The target is NusB, a transcription antitermination protein from Gammaproteobacteria.

Target sequence: MPSGGWLIGIPLNTLIFYFGFRLRRIRTITPMAKSPRGKRTETRRATLQALYQWQITKQDPKDIKFPEAWEFLPMDGNYFRELLREIPNCIAQLDTQLAPILDRPMNQINPVERAILWIGAYELIFRPDIPRRVAINEAVELAKTFGAEQSHKYINGVLDKMAINESIPHRT

Starting binder (74 residues): MSEPYSFTLTDNKGREYRIVLAGGLAETDDPDADLDVTQVSPDRFYGTLKTEDGVFWFFLTKNKVEPVFFPYDQ

Backbone model:
């Protein structure tokens, strides 16, 4: 059997195309991933996992044991500590502001989506130095990576509506 | 010469997915699963595997894999 050149009359380049369709090239980490913005993106991913574990195990996010491999991720450690401290401390306020915009009760939101909404809402409410489009886009990207097929559309709709409400000038 | 890495990811229902990293390529034994892998250094990788039932976020160092699984349904 010609394992290197042919498979039952199929040319090698055709065979490589079929197997290459299932194969993915491994990416190399980029300088952009190590930038301040790239570090915050990785930080949000880590925060999502911590908030997910908090919901499932009730373990304080500050006490969660993280994989040793996270030491090589380009993260913003100060921001990570901020998010893990502040989001649980203001969860009642985040839930109060999210609940009227949701299409269902907070407790019926998938825990991954709920964690993403918490991160996005925190940034929209408490981090005015982060442009609203950046906070929303980062939350949408988390949903594309970790959520179900339509999660990112739901996250976008909720946070876009929240951002509009925060821009209404009744807050002087 | 880099050695291939092979490991198994197991979801919350006990379903198993085999991952192979070799020669700059990544492969999984489920054609419907979407695999994305980033190499940080010669022996350090992280990636995601999107399956029908959820998403793995995994880290590979020195033949040690550390996965987290996020199910779509709870």
């Amino acid at each position: 059997m010609p394992s290197g050149g042919w498979l039952i009359g199929i040319p090698l380049n055709t065979l490589i195309f079929y197997f290459g369709f299932r194969l993915r090239r491994i990416r190399t980490i980029t300088p952009m991933a190590k930038s301040p913005r790239g570090k915050r993106t990785e930080t949000r991913r880590a925060t999502l996992q911590a908030l997910y574990q908090w919901q499932i195990t009730k373990q304080d996010p500050k006490d969660i044991k993280f994989p040793e491999a996270w030491e090589f991720l380009p993260m913003d450690g100060n921001y990570f500590r901020e998010l893990l401290r502040e989001i649980p401390n203001c969860i009642a306020q985040l839930d109060t502001q999210l609940a009227p915009i949701l299409d269902r009760p907070m407790n019926q939101i998938n825990p991954v989506e709920r964690a993403i909404l918490w991160i996005g809402a925190y940034e929209l409410i408490f981090r005015p130095d982060i442009p609203r489009r950046v906070a929303i886009n980062e939350a949408v990207e988390l949903a594309k990576t970790f959520g179900a097929e339509q999660s990112h559309k739901y996250i976008n709709g909720v946070l876009d509506k929240m951002a509009i409400n925060e821009s209404i000038p009744h807050r002087t | 010469m880099s050695e291939p890495y092979s490991f198994t990811l197991t979801d919350n229902k006990g379903r198993e997915y085999r991952i192979v990293l070799a020669g700059g390529l990544a492969e999984t034994d489920d054609p419907d699963a979407d695999l994305d892998v980033t190499q940080v250094s010669p022996d350090r990788f992280y990636g995601t595997l999107k399956t029908e039932d959820g998403v793995f976020w995994f880290f590979l160092t020195k033949n040690k894999v550390e996965p987290v699984f996020f199910p779509y349904d709870q």

The site combines an arginine-rich strand around NusB Ile26 with a largely helical surface bearing Trp70, Leu73 and Phe146. All structures and outcomes here are model predictions, not experimental results. Swaps are always in the binder, and each variant is compared with the parent, the best design so far.

## Variant 1

Q: Is binding preserved with G24D+R44K+F59W+E66L?

A: No, it is predicted to fall. Asp24 gains a salt bridge to NusB Arg25, and Lys44 keeps its contact. However, Trp59 trades NusB Trp70 for Phe72, and Leu66 cannot hydrogen-bond to the backbone of NusB Glu68. Either change might contribute.

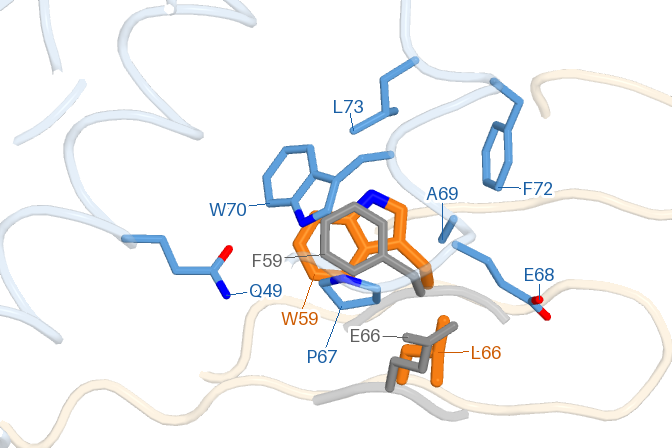
F59W and E66L near NusB Glu68, Trp70 and Phe72, with old side chains gray, new ones orange and target residues blue. Dashes in these pictures mark polar contacts in a single prediction; the discussion ignores those that don't recur across predictions.

## Variant 2

Q: True or false: P31A+Y46R would cost binding.

A: False; predicted binding is retained. The pose shifts, moving binder Leu21 and Gly24 from NusB Ile26 to Ile29. Ala31 gains contacts with NusB Leu23 and Arg25. Arg46 leaves NusB Leu73 to pair with Glu42, a gain perhaps offset by repulsion from NusB Arg45.

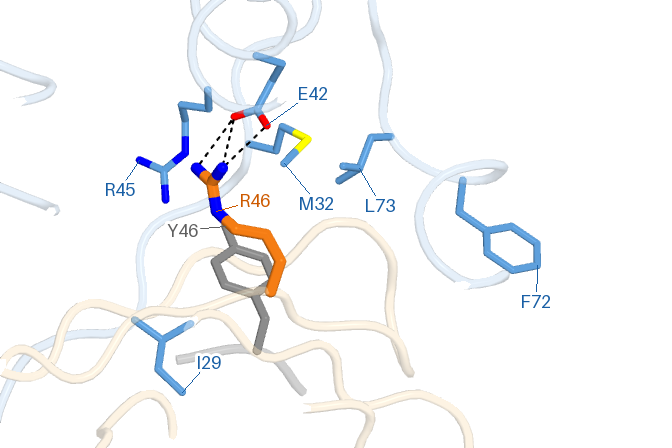
Y46R near NusB Glu42 and Arg45.

## Variant 3

Q: Weaker or stronger: D34V+Y46R+F69Y+Y72A?

A: Much weaker, by prediction. Val34 loses the salt bridge to NusB Arg24, Ala72 no longer rests against NusB Gly147 and Ala148, and Tyr69 makes no lasting contact. Variant 2 tolerated Arg46 and a similar shift, so suspicion falls on the other swaps.

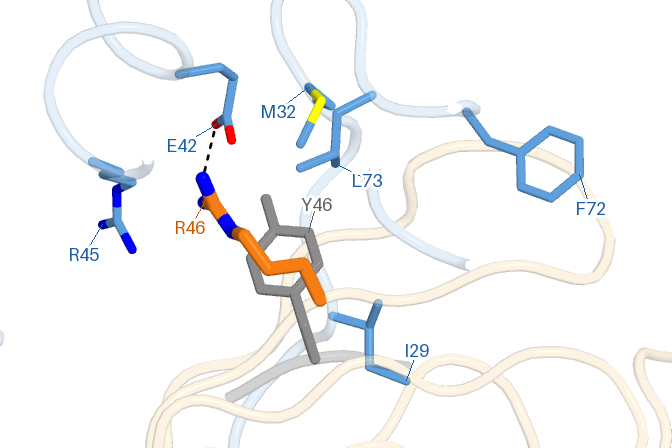
Y46R with NusB Met32, Glu42 and Arg45.

## Variant 4

Q: Is P31E+L35I likely to strengthen binding?

A: Yes, in the model, and this becomes the parent. Unlike proline, Glu31 has a backbone NH to donate; its backbone bonds to NusB Leu23 and Arg25. Ile35 lies against NusB Arg27. The pose again moves toward NusB Ile29, but that shift brought no gain earlier, so the new local contacts may matter.

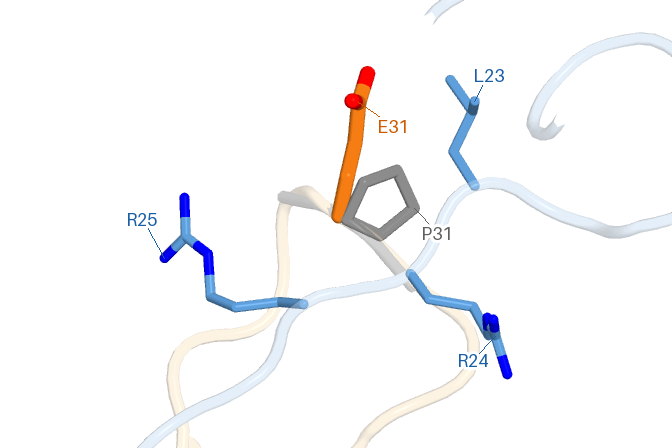
P31E beside NusB Leu23 and Arg25, with the old binder overlaid on the new pose.

## Variant 5

Q: Describe how D34P+Y46F binds compared with the parent.

A: It is predicted to bind far more weakly. In this pose, Asp34 pairs with NusB Arg25 and Arg27, while Tyr46 hydrogen-bonds to NusB Glu42 and touches Phe72, Leu73 and Pro74. Proline loses both salt bridges and suits strands poorly. Phe46, lacking the hydroxyl, keeps only NusB Leu73.

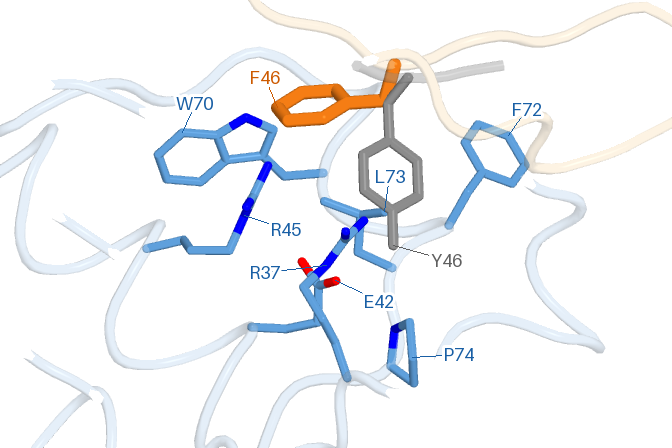
Y46F near NusB Glu42 and Leu73.

## Variant 6

Q: Does binding survive V40M?

A: Yes, it is predicted to be essentially preserved. Methionine meets NusB Met32 and Phe72 just as valine does, so extra length seems to add little. The parent stays.

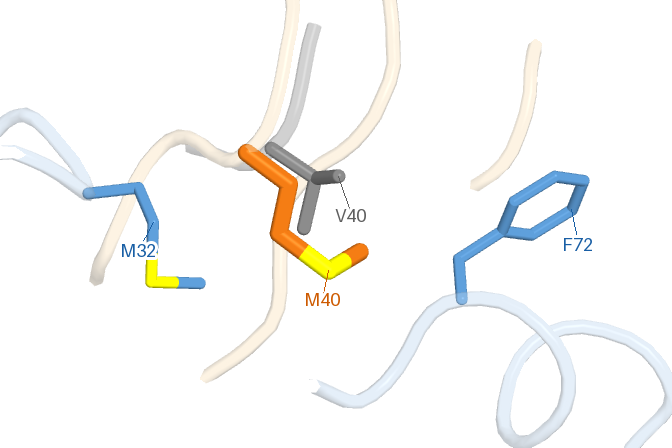
V40M against NusB Met32 and Phe72.

## Variant 7

Q: True or false: E16D+Y46F+E66N+P71F would cost binding.

A: True; the predicted loss is large. The model cannot place this binder reliably, so its contacts are unknown. Of the replaced residues, only Tyr46 had substantial contacts. Its hydroxyl is a plausible factor, though Y46F is never tested alone.

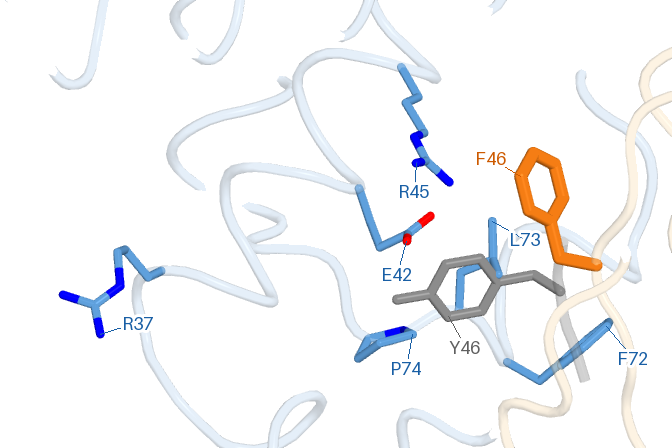
Y46F with NusB Glu42, Phe72 and Leu73.

## Variant 8

Q: Weaker or stronger: K50R?

A: Stronger, by prediction, and the swap is carried forward. Lysine bonds to the backbone of NusB Lys144; arginine also reaches those of Thr145 and Gly147. Its broad guanidinium group probably suits the carbonyls exposed at this helix end.

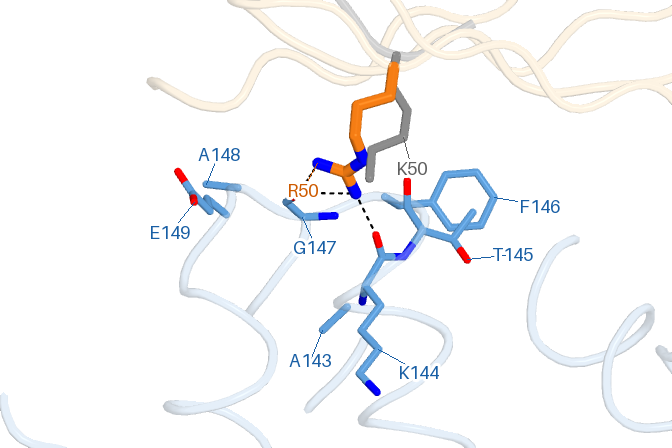
K50R beside NusB Lys144, Thr145 and Gly147.

## Variant 9

Q: Is A33D+F70I likely to strengthen binding?

A: No, it is predicted to be neutral. Asp33 only grazes NusB Arg25, as alanine does. Ile70 keeps NusB Tyr52 but loses Gln49, Val112 and Phe146. The contacts do not explain why this costs so little.

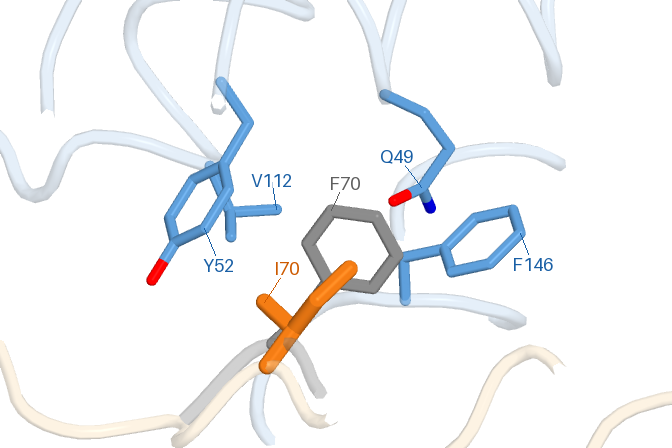
F70I among NusB Gln49, Tyr52, Val112 and Phe146.

## Variant 10

Q: How does Y72F compare with the parent?

A: Modelled binding is about the same. The backbone bond to NusB Asn110 and the ring's contacts with NusB Gly147 and Ala148 persist, so this hydroxyl appears dispensable.

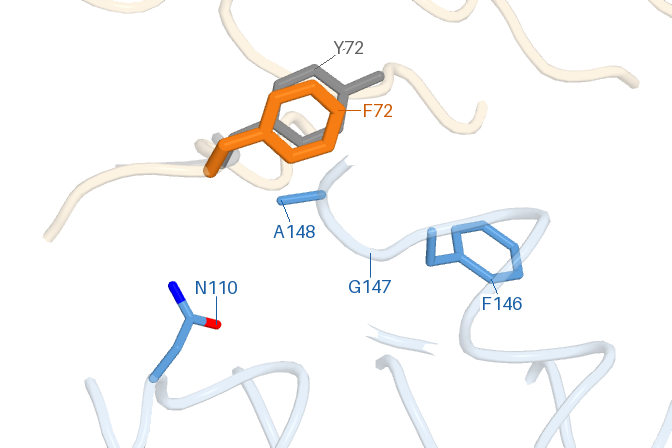
Y72F near NusB Asn110, Gly147 and Ala148.

## Variant 11

Q: Is binding preserved with F70H?

A: Yes, essentially, in the model. Histidine loses NusB Phe146 but keeps Tyr52 and Val112 and hydrogen-bonds to Gln49. This partly polar patch seems to accept varied side chains.

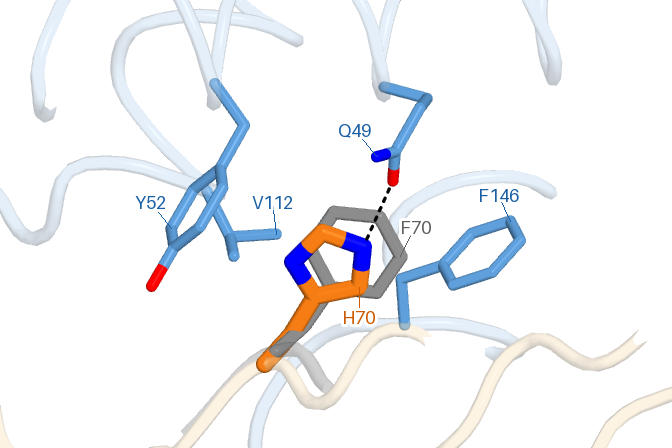
F70H near NusB Gln49, Tyr52 and Val112.

## Variant 12

Q: True or false: Y17E+V37S would cost binding.

A: True, as predicted binding drops. Ser37 loses valine's packing against NusB Ile29 and its backbone pairing with NusB Thr30, plausibly because serine is smaller and favors strands less. Position 17 has no lasting target contact either way, though Glu17 could affect the fold.

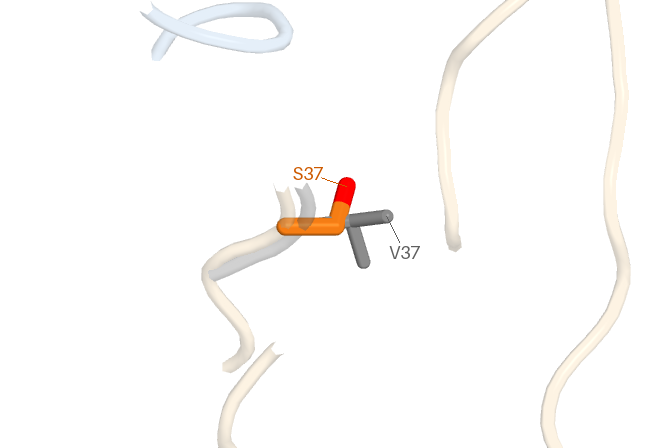
V37S with the old binder overlaid on the new pose and no target residue close enough to draw.

## Variant 13

Q: Weaker or stronger: L21V+L25M+E27N+D29L?

A: Weaker, by prediction. Val21 loses NusB Ile29, while Asn27 and Leu29 give up salt bridges to NusB Arg24 and Arg22. The strand pairing slips back toward its starting alignment. New contacts from Met25 to NusB Leu23, and from Asn27 and Leu29 to NusB Phe19, apparently cannot compensate.

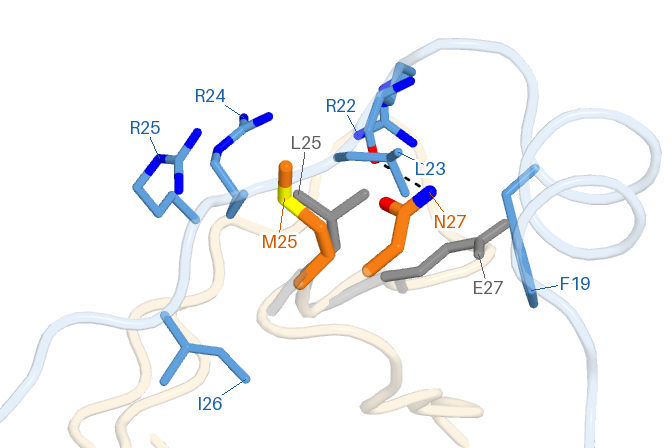
E27N and L25M near NusB Phe19, Leu23 and Arg24, with the old binder overlaid on the new pose.

## Variant 14

Q: Is E27L+R50E+F59L+E66Q likely to strengthen binding?

A: No, it probably weakens it, the model suggests. Leu27 loses the salt bridge to NusB Arg24, and Glu50 cannot donate arginine's hydrogen bonds. Leu59 keeps NusB Ala69 but loses Trp70 and Leu73; Gln66 still touches NusB Pro67. No single loss can be assigned the blame.

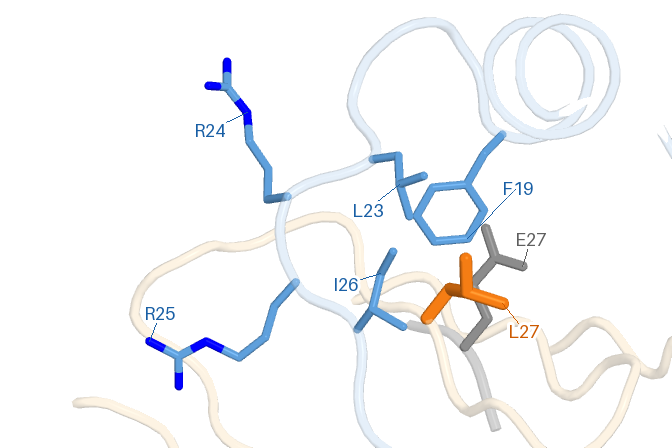
E27L near NusB Leu23, Arg24 and Ile26.

## Variant 15

Q: Describe how R44I binds relative to the parent.

A: It is expected to bind about equally well. Both side chains lie against NusB Phe72, suggesting that nonpolar contact matters more here than charge.

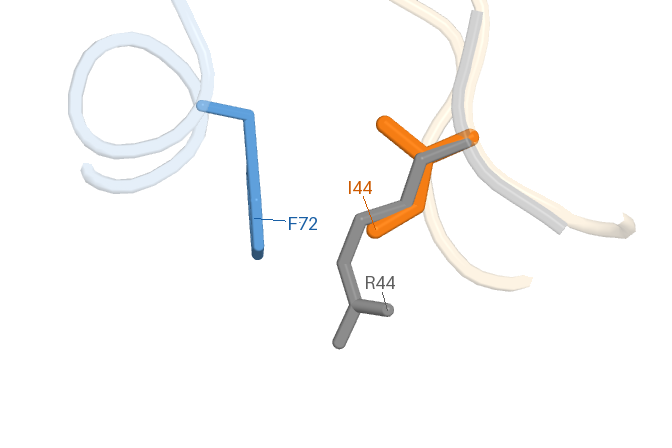
R44I against NusB Phe72.

## Variant 16

Q: Is binding preserved with E16K+L21G+D36A+V40I?

A: No, predicted binding falls sharply. Gly21 has no side chain to cover NusB Ile29, Ala36 loses the salt bridge to NusB Arg37, and Ile40 only brushes NusB Met32 and Phe72. Lys16 stays clear of the target. Binder Ala26 and Glu27 also lose bonds, suggesting the paired strands loosen.

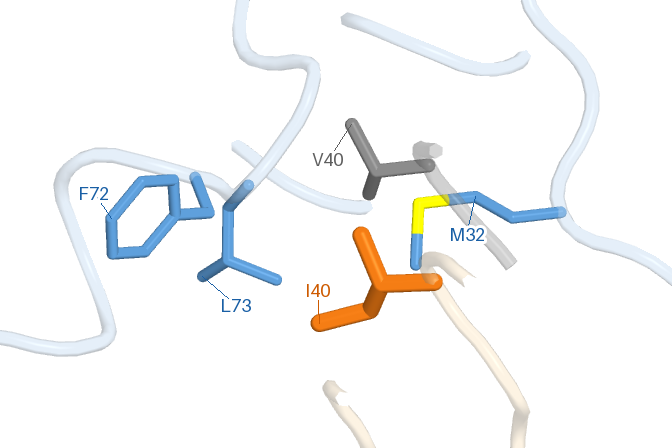
V40I near NusB Met32, Phe72 and Leu73.

## Variant 17

Q: True or false: R18K+G24Y+D29T+Y72R would cost binding.

A: True; computed binding is much weaker. Thr29 loses the salt bridge to NusB Arg22, and Arg72 replaces ring packing on NusB Gly147 with a hydrogen bond. Tyr24 keeps its backbone pairing, and Lys18 stays off the interface. These modest changes do not fully explain the drop.

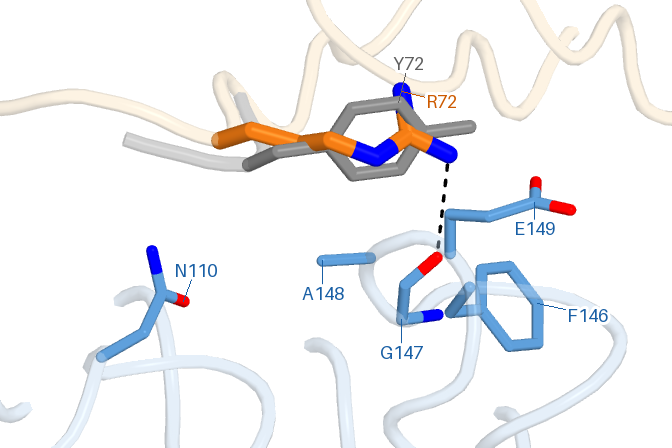
Y72R near NusB Asn110, Gly147 and Ala148.

## Variant 18

Q: Weaker or stronger: T28V+A33S+V68F+Y72F?

A: Stronger, by prediction, and all four are kept. Val28 adds packing against NusB Arg25, to which Ser33 makes a backbone bond, although binder Asp34 loses its salt bridge there. Phe68 extends beyond NusB Gln49 to Pro67 and Trp70. Y72F alone was neutral, so the gain probably lies among the other three.

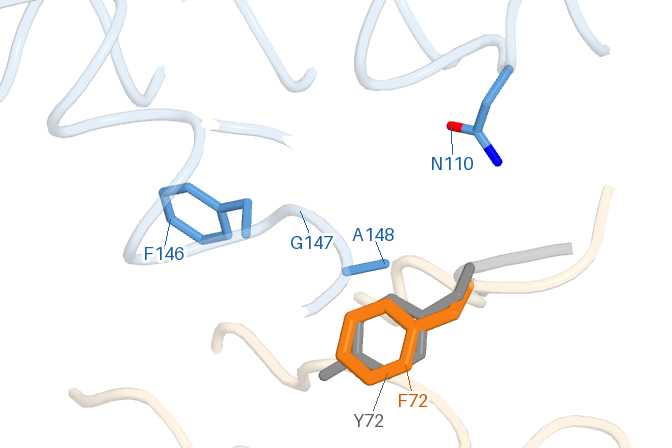
Y72F beside NusB Asn110, Gly147 and Ala148.

## What NusB wants from a binder

The best design is variant 18, carrying T28V+P31E+A33S+L35I+K50R+V68F+Y72F. Its interface is modelled confidently, and it is predicted to bind far better than the starting binder.

Final sequence: MSEPYSFTLTDNKGREYRIVLAGGLAEVDDEDSDIDVTQVSPDRFYGTLRTEDGVFWFFLTKNKVEPFFFPFDQ

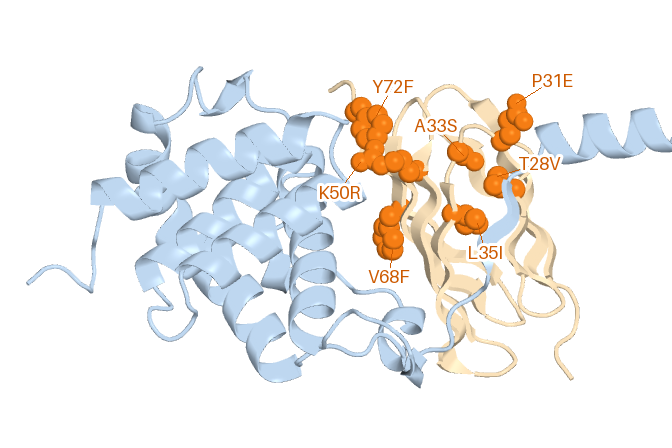
The final complex, with NusB pale blue, the binder pale orange and side chains changed from the start as orange spheres.

Along NusB's arginine-rich stretch, the predictions favor backbone pairing, with binder Leu21 and Val37 covering NusB Ile29 and acidic residues at binder positions 27, 29, 34 and 36 facing arginines.

On the helical surface, they favor aromatic residues at binder positions 57, 59 and 68 around NusB Trp70, Tyr46 bonding to NusB Glu42, and a ring at binder position 72 over NusB Gly147 and Ala148. Arginine at binder position 50, facing the backbone at a helix end, is the one gain isolated by a single swap. Binder positions 40, 44 and 70 tolerate some variety.

The predictions argue against removing those acids, shrinking the side chains around NusB Ile29, or putting phenylalanine at binder position 46. These warnings come from combined swaps, so each remains an inference.